Biochemist: The target is a bacterial thioredoxin-dependent peroxiredoxin: MLETNTPFPDFSLPGQDGKIHTLADYAGKWLVLYFYPRDNTSGCSLEASSFAGLIKKYSAKNTEVVGISADSVASHAKFAAKLELPFTLLSDEAHTLLEKTGVWQKKKMAGNEYMGIVRSTCIVDPKGMVRAAWTKVKVDGHAEAVLEKLHELQG

The starting nanobody, numbered sequentially, is: QVQLVESGGGPVEAGGSLRLSCAASGRNFRDYIFAWFRQAPGKEREFLSVLIVRLNLTSIADSVKGRFTMSRDPAKITVYLQMNGLKPEDTAVYYCAARGYLPDPKTGTRRMKRDWGQGTQVTVSS

Co-folded model of the target and the binder:
Amino acid sequence: MLETNTPFPDFSLPGQDGKIHTLADYAGKWLVLYFYPRDNTSGCSLEASSFAGLIKKYSAKNTEVVGISADSVASHAKFAAKLELPFTLLSDEAHTLLEKTGVWQKKKMAGNEYMGIVRSTCIVDPKGMVRAAWTKVKVDGHAEAVLEKLHELQG
Amino acid sequence: QVQLVESGGGPVEAGGSLRLSCAASGRNFRDYIFAWFRQAPGKEREFLSVLIVRLNLTSIADSVKGRFTMSRDPAKITVYLQMNGLKPEDTAVYYCAARGYLPDPKTGTRRMKRDWGQGTQVTVSS
Repeated sequence: MLETNTPFPDFSLPGQDGKIHTLADYAGKWLVLYFYPRDNTSGCSLEASSFAGLIKKYSAKNTEVVGISADSVASHAKFAAKLELPFTLLSDEAHTLLEKTGVWQKKKMAGNEYMGIVRSTCIVDPKGMVRAAWTKVKVDGHAEAVLEKLHELQG
Repeated sequence: QVQLVESGGGPVEAGGSLRLSCAASGRNFRDYIFAWFRQAPGKEREFLSVLIVRLNLTSIADSVKGRFTMSRDPAKITVYLQMNGLKPEDTAVYYCAARGYLPDPKTGTRRMKRDWGQGTQVTVSS
């Protein structure tokens, strides 16, 4: 669903501070949006910390990092506090943006079916266009690969 | 930036209670996320609780759930940590923290910046 050279969908979602964020709030900046399954799991914690470790490099490239999951605002506030995350986590409990982007999919675990987030990332340019997308992300090395791609796109 | 001053620490007997206070100064108190942490000697800093001021909504770490409660005074720029059923293992320096956005002056990109208080010592005797 996330395809390069298409507009990123509009959204209106709360961050961990309770303020509503929209796509327009990021106009004029590059935006790395990453979608992760659930707060407080080992993989999601590693992914968040990996992006956090590069935050100054992203900021130097006029880029904000934003994480998105279906966890509540309260869960995000706790997760971000524990890991000292320097960026916004958006709460999409109603799955509206998750469905528009196609990252909310049927999954199976131990024979049980459930709906969940396929770990994904995209880069959105200052005009709101998708310039890169990753799906079924493996966390190891990912934040660095996204930064490298961002450099190439700006370049 | 917000300045934070913790108080209410001190010695307490096991099973006792304390209420820690964190007085905040600065503008836009409503926009901040407050948290309590603690650090015992030789241990990593431990998250305890978080308050989202805009929503008046709290979350407590599982390790202290049922014993600790975080709250705020709507009439003051103050957050609290109520600690009940204290154990010697709760002995630590307790820190208040506040988080808000810090825009990059060159680009306008924003980061969440955390400010810390100086800490208040809690010592639980057996």

Structural biologist: Every structure and binding outcome here comes from computation rather than experiment.

Biochemist: Can I order the binder with glycine 100 to arginine without worrying about losing binding?

Structural biologist: No, predicted binding drops sharply. Neither residue holds a target contact at this CDR3 position, but binder Asp104 loses its hydrogen bond to target Ser59. Glycine may permit a loop shape that arginine disturbs.

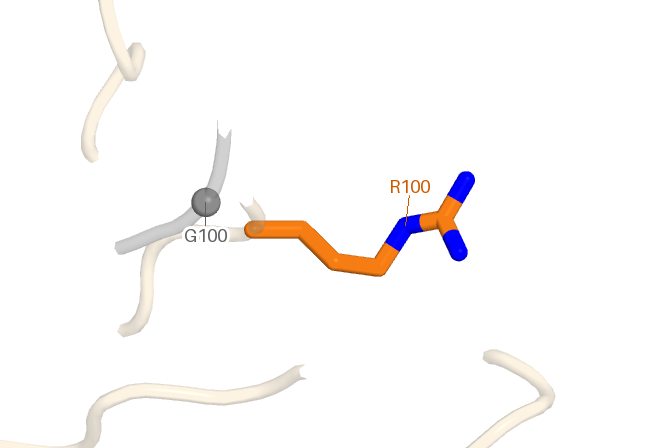
Glycine 100 to arginine, old side chain gray and new orange, with no target residue (otherwise blue) near enough to draw. Each close-up shows one of several predicted models, with close polar atoms joined by dashes; the description keeps to bonds found in a majority of the models.

Biochemist: What do you expect from isoleucine 33 to leucine, isoleucine 52 to leucine and tyrosine 101 to serine together?

Structural biologist: Probably much weaker binding. Originally, the isoleucines cover target Gln16, Asp17, Val73 and Ala77, while the tyrosine hydrogen-bonds to target Thr88. The mutant cannot be placed reliably, and no single edit can be blamed.

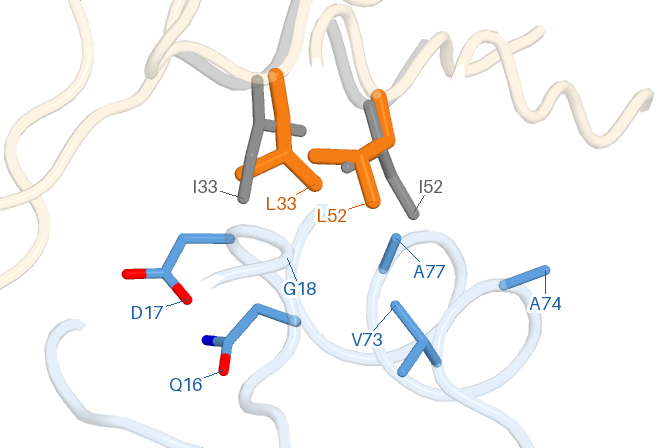
Isoleucines 33 and 52 to leucine, near target Gln16, Asp17, Val73 and Ala77.

Biochemist: Is arginine 30 to asparagine favourable or unfavourable?

Structural biologist: Favourable in the prediction, so it becomes the running best. Neither side chain at this CDR1 position steadily touches the target, leaving the gain unexplained by contacts.

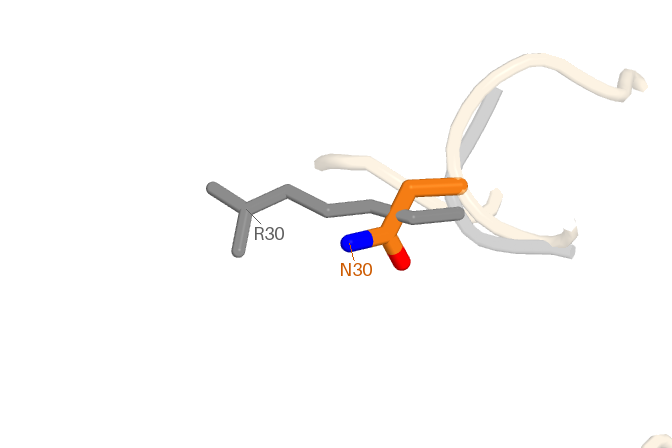
Arginine 30 to asparagine, with no target residue near enough to draw.

Biochemist: Does threonine 109 to valine make this a weaker binder?

Structural biologist: No, it is predicted to be stronger, and the edit stays. This CDR3 position gives up a hydrogen bond to target Ser59 and rests against it instead, still touching target Lys29, Asn62 and Glu64. Valine is threonine's shape with a methyl replacing the hydroxyl, so nonpolar packing may suit this spot better.

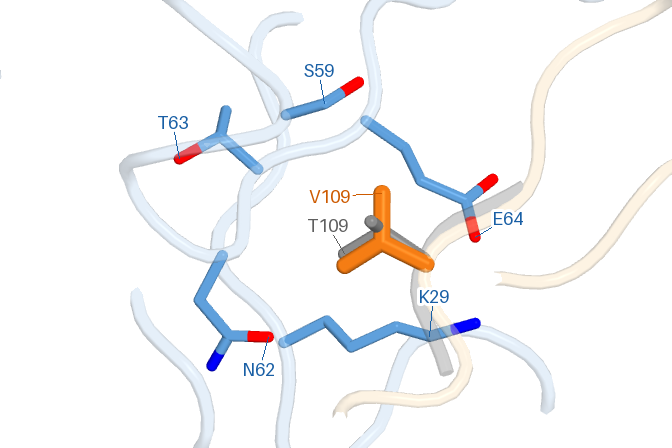
Threonine 109 to valine, near target Lys29, Ser59, Asn62 and Glu64.

Biochemist: Can I safely add threonine 58 to alanine, arginine 99 to serine and tyrosine 101 to isoleucine?

Structural biologist: Yes, predicted binding improves, and all three carry forward. Position 58 has no steady contact either way, 99 lets go of target Ala80 and Leu85, and 101 trades its hydrogen bond to target Thr88 for glancing contacts. Elsewhere, binder Asp31 gains a salt bridge to target Lys19, while binder Arg114 loses one to target Glu84. Which edit helps is unresolved.

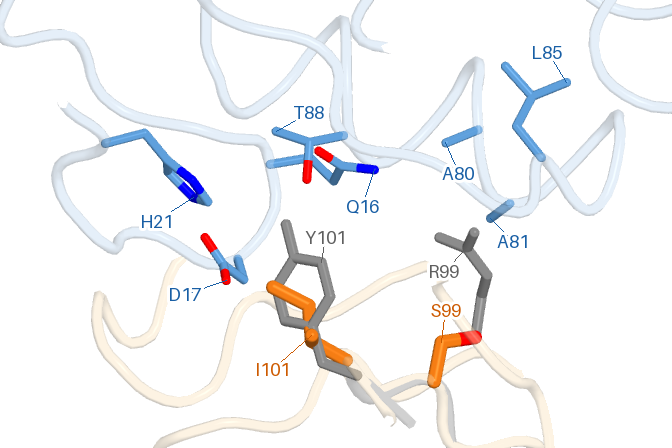
Tyrosine 101 to isoleucine and arginine 99 to serine, near target Ala80, Leu85 and Thr88.

Biochemist: What is the expected outcome of isoleucine 52 to threonine, leucine 57 to lysine and arginine 114 to serine?

Structural biologist: Probably weaker binding than the running best. Binder Thr52 gains a hydrogen bond to the backbone of target Gln16 but leaves target Val73 and Ala77. Position 57 loses target Ala74, and 114 loses target Ala81 and Glu84. The combined losses plausibly outweigh the new bond.

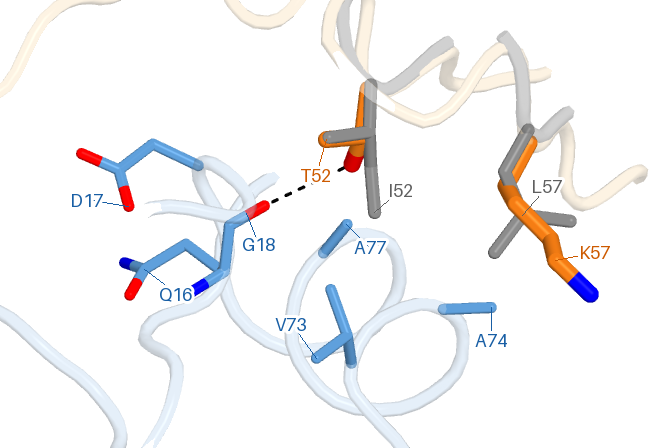
Isoleucine 52 to threonine and leucine 57 to lysine, near target Gln16, Val73, Ala74 and Ala77.

Biochemist: Would you call isoleucine 52 to histidine favourable or unfavourable?

Structural biologist: Strongly unfavourable, as modelled. This CDR2 isoleucine nestles among target Gln16, Asp17, Val73 and Ala77. A polar ring may fit poorly there, though the mutant gives no dependable binding geometry to inspect.

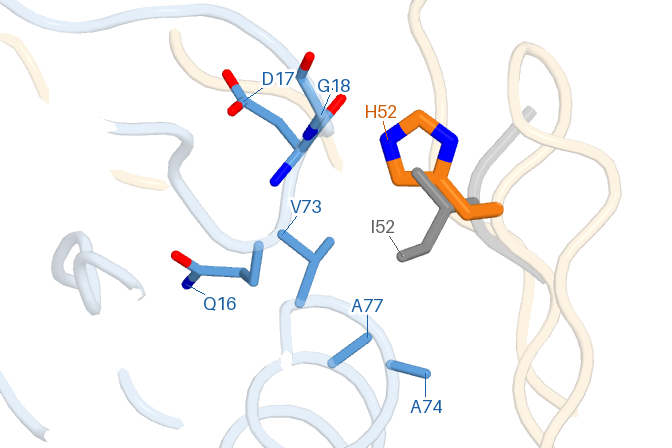
Isoleucine 52 to histidine, near target Gln16, Asp17, Val73 and Ala77.

Biochemist: Does arginine 110 to alanine weaken the binder?

Structural biologist: No, computed binding is about unchanged, so the running best stands. The arginine forms a salt bridge with target Glu64 but also sits near positively charged target Lys29. Alanine only grazes both, so the lost attraction and relieved repulsion may cancel.

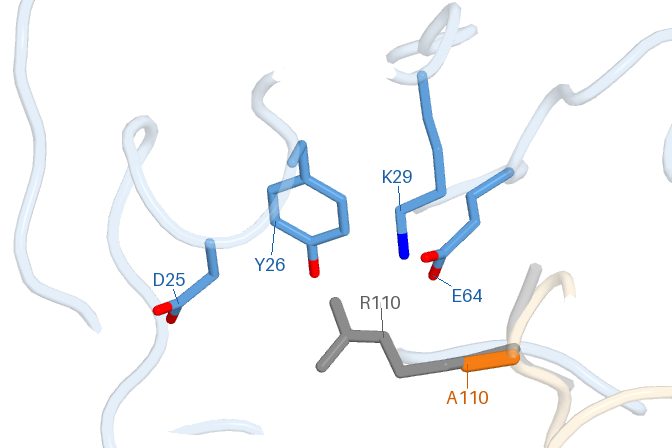
Arginine 110 to alanine, near target Lys29 and Glu64.

Biochemist: Can I order the binder's serine 59 to lysine without risking binding?

Structural biologist: No, a large drop is predicted. This CDR2 serine lightly brushes target Ala74 and Lys78. A long, positive side chain might crowd that helix or repel its lysine, but the mutant's placement is too uncertain to tell.

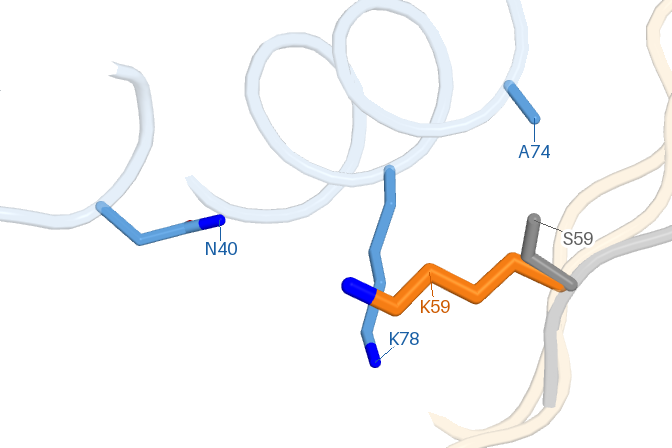
Binder serine 59 to lysine, overlaid on the earlier design's pose, near target Asn40, Ala74 and Lys78.

Biochemist: What should I expect from isoleucine 101 to methionine?

Structural biologist: Probably unchanged binding, so isoleucine remains. It skims target Asp17, His21 and Thr88, while methionine skims only the last. Neither nonpolar side chain appears to contribute much.

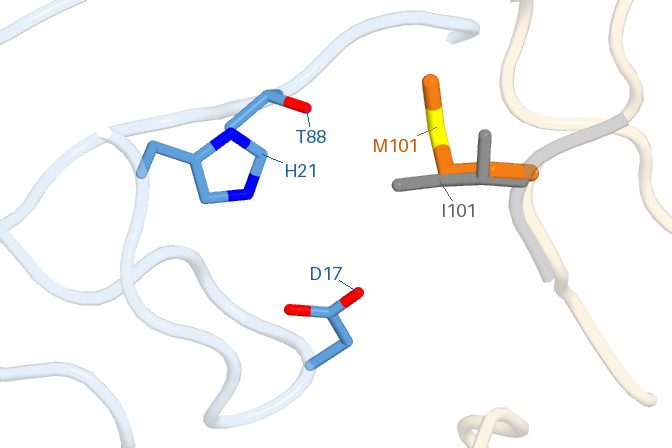
Isoleucine 101 to methionine, near target Asp17, His21 and Thr88.

Biochemist: And isoleucine 101 to asparagine: favourable or unfavourable?

Structural biologist: Neither; it is predicted to be neutral and is not kept. Asparagine adds hydrogen bonds to target Asp17 and Thr88, but these may only repay the cost of pulling the polar groups away from water.

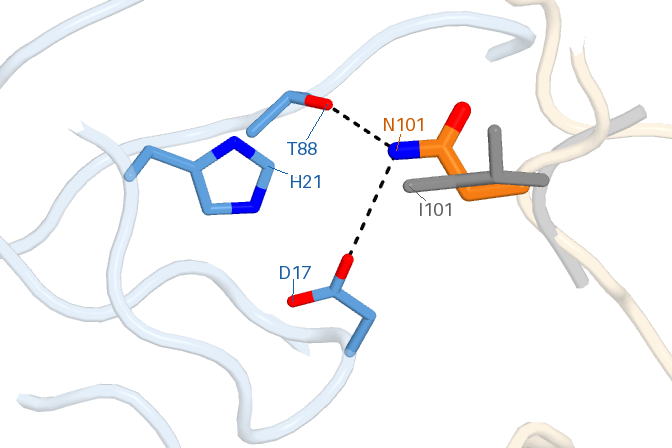
Isoleucine 101 to asparagine, near target Asp17, His21 and Thr88.

Biochemist: Does arginine 111 to tryptophan make binding weaker?

Structural biologist: No, modelled binding holds level, leaving the running best in place. Arginine hardly reaches target Ser59 and Pro86. Tryptophan lies against that proline, and binder Asp104 and Thr107 gain hydrogen bonds to target Ser59. Why these additions bring no benefit is unclear.

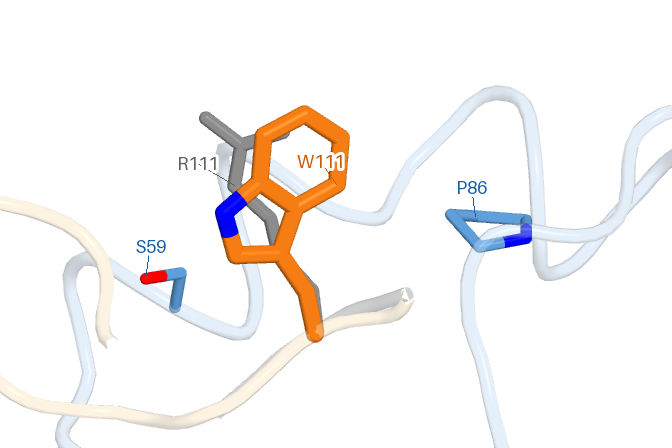
Arginine 111 to tryptophan, near target Ser59 and Pro86.

Biochemist: Can I order arginine 54 to histidine and count on keeping binding?

Structural biologist: No, binding is expected to drop. Both residues lean on target Gly18 and Lys19. Histidine removes a positive charge beside that lysine and hydrogen-bonds to the target backbone at Asp17 and Gly18. However, binder Ile52 loses target Val73, which may cost more.

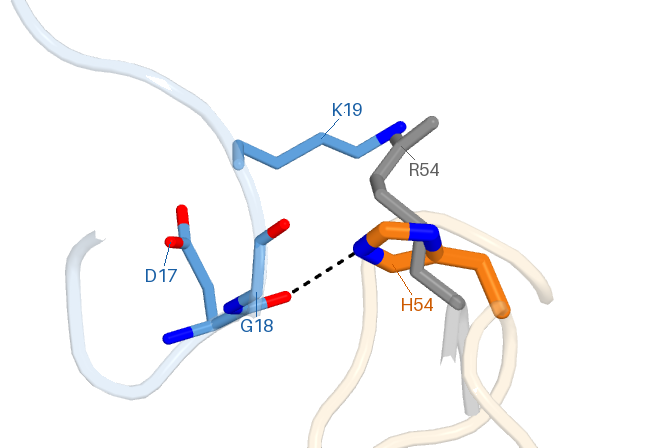
Arginine 54 to histidine, near target Asp17, Gly18 and Lys19.

Biochemist: What is the expected effect of valine 50 to tryptophan?

Structural biologist: Probably greatly diminished binding. Valine fits against target Ala77, Lys78 and Ala81, whereas tryptophan meets target Ala74 instead. Binder Phe47 also loses target Lys78 and Lys82, and binder Ile52 loses target Val73, suggesting that the bulky ring pries its neighbours off the helix.

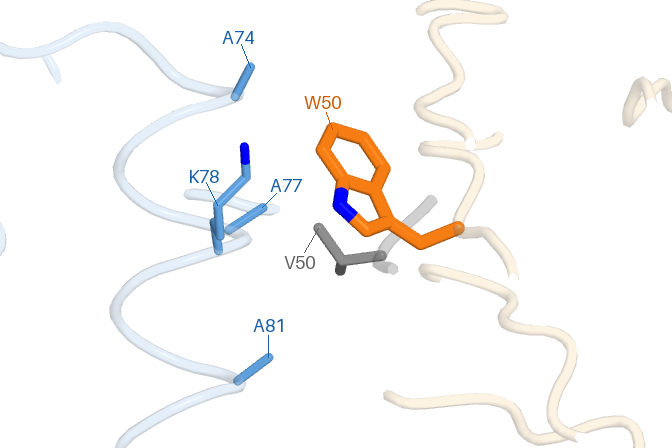
Valine 50 to tryptophan, near target Ala74, Ala77, Lys78 and Ala81.

Biochemist: Is it favourable or unfavourable to combine valine 50 to leucine, isoleucine 52 to phenylalanine and leucine 57 to phenylalanine?

Structural biologist: Very unfavourable, by prediction. The phenylalanines keep their predecessors' partners, but position 50 retains only target Ala77. Binder Asp31 loses its salt bridge to target Lys19, and binder Ile33 and Arg54 lose target Gln16 and Gly18, respectively. Together, the larger residues may disturb a close fit.

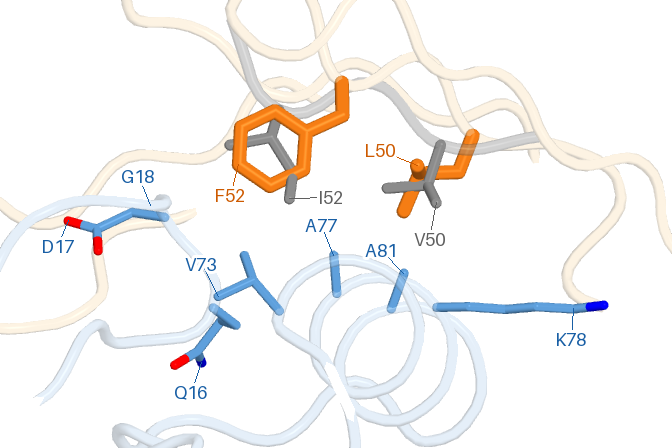
Isoleucine 52 to phenylalanine and valine 50 to leucine, near target Gln16, Val73, Ala77 and Ala81.

Biochemist: Which design comes out best overall?

Structural biologist: The one carrying Asn30, Ala58, Ser99, Ile101 and Val109. Its interface is confidently modelled, and its predicted binding is far better than the start's.

Its sequence is: QVQLVESGGGPVEAGGSLRLSCAASGRNFNDYIFAWFRQAPGKEREFLSVLIVRLNLASIADSVKGRFTMSRDPAKITVYLQMNGLKPEDTAVYYCAASGILPDPKTGVRRMKRDWGQGTQVTVSS

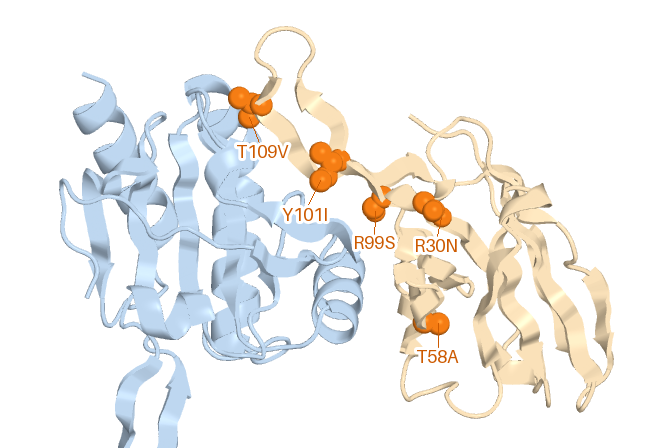
The final complex, with the target pale blue, the binder pale orange and side chains that differ from the start as orange spheres.

Biochemist: So what does this target want from a binder?

Structural biologist: The predictions favour closely fitting nonpolar side chains along the target helix from Val73 to Lys82, supplied by binder Phe47, Val50, Ile52 and Leu57. Alongside, binder Ile33, Arg54 and Leu55 cover target Gln16 to Lys19, with the binder's acidic Asp31 pairing with that lysine.

In CDR3, they favour glycine over arginine at 100 and valine over threonine at 109. Binder Met112 makes a backbone hydrogen bond to target Pro86, and binder Arg114 engages target Ala81 and Glu84. Binder positions 101, 110 and 111 tolerate the single edits tried.

They disfavour a bulky ring at binder position 50, histidine at 52 or 54, and lysine at 59. Extra hydrogen bonds do not reliably improve predicted binding, and preserving the fit against the helix appears to matter more.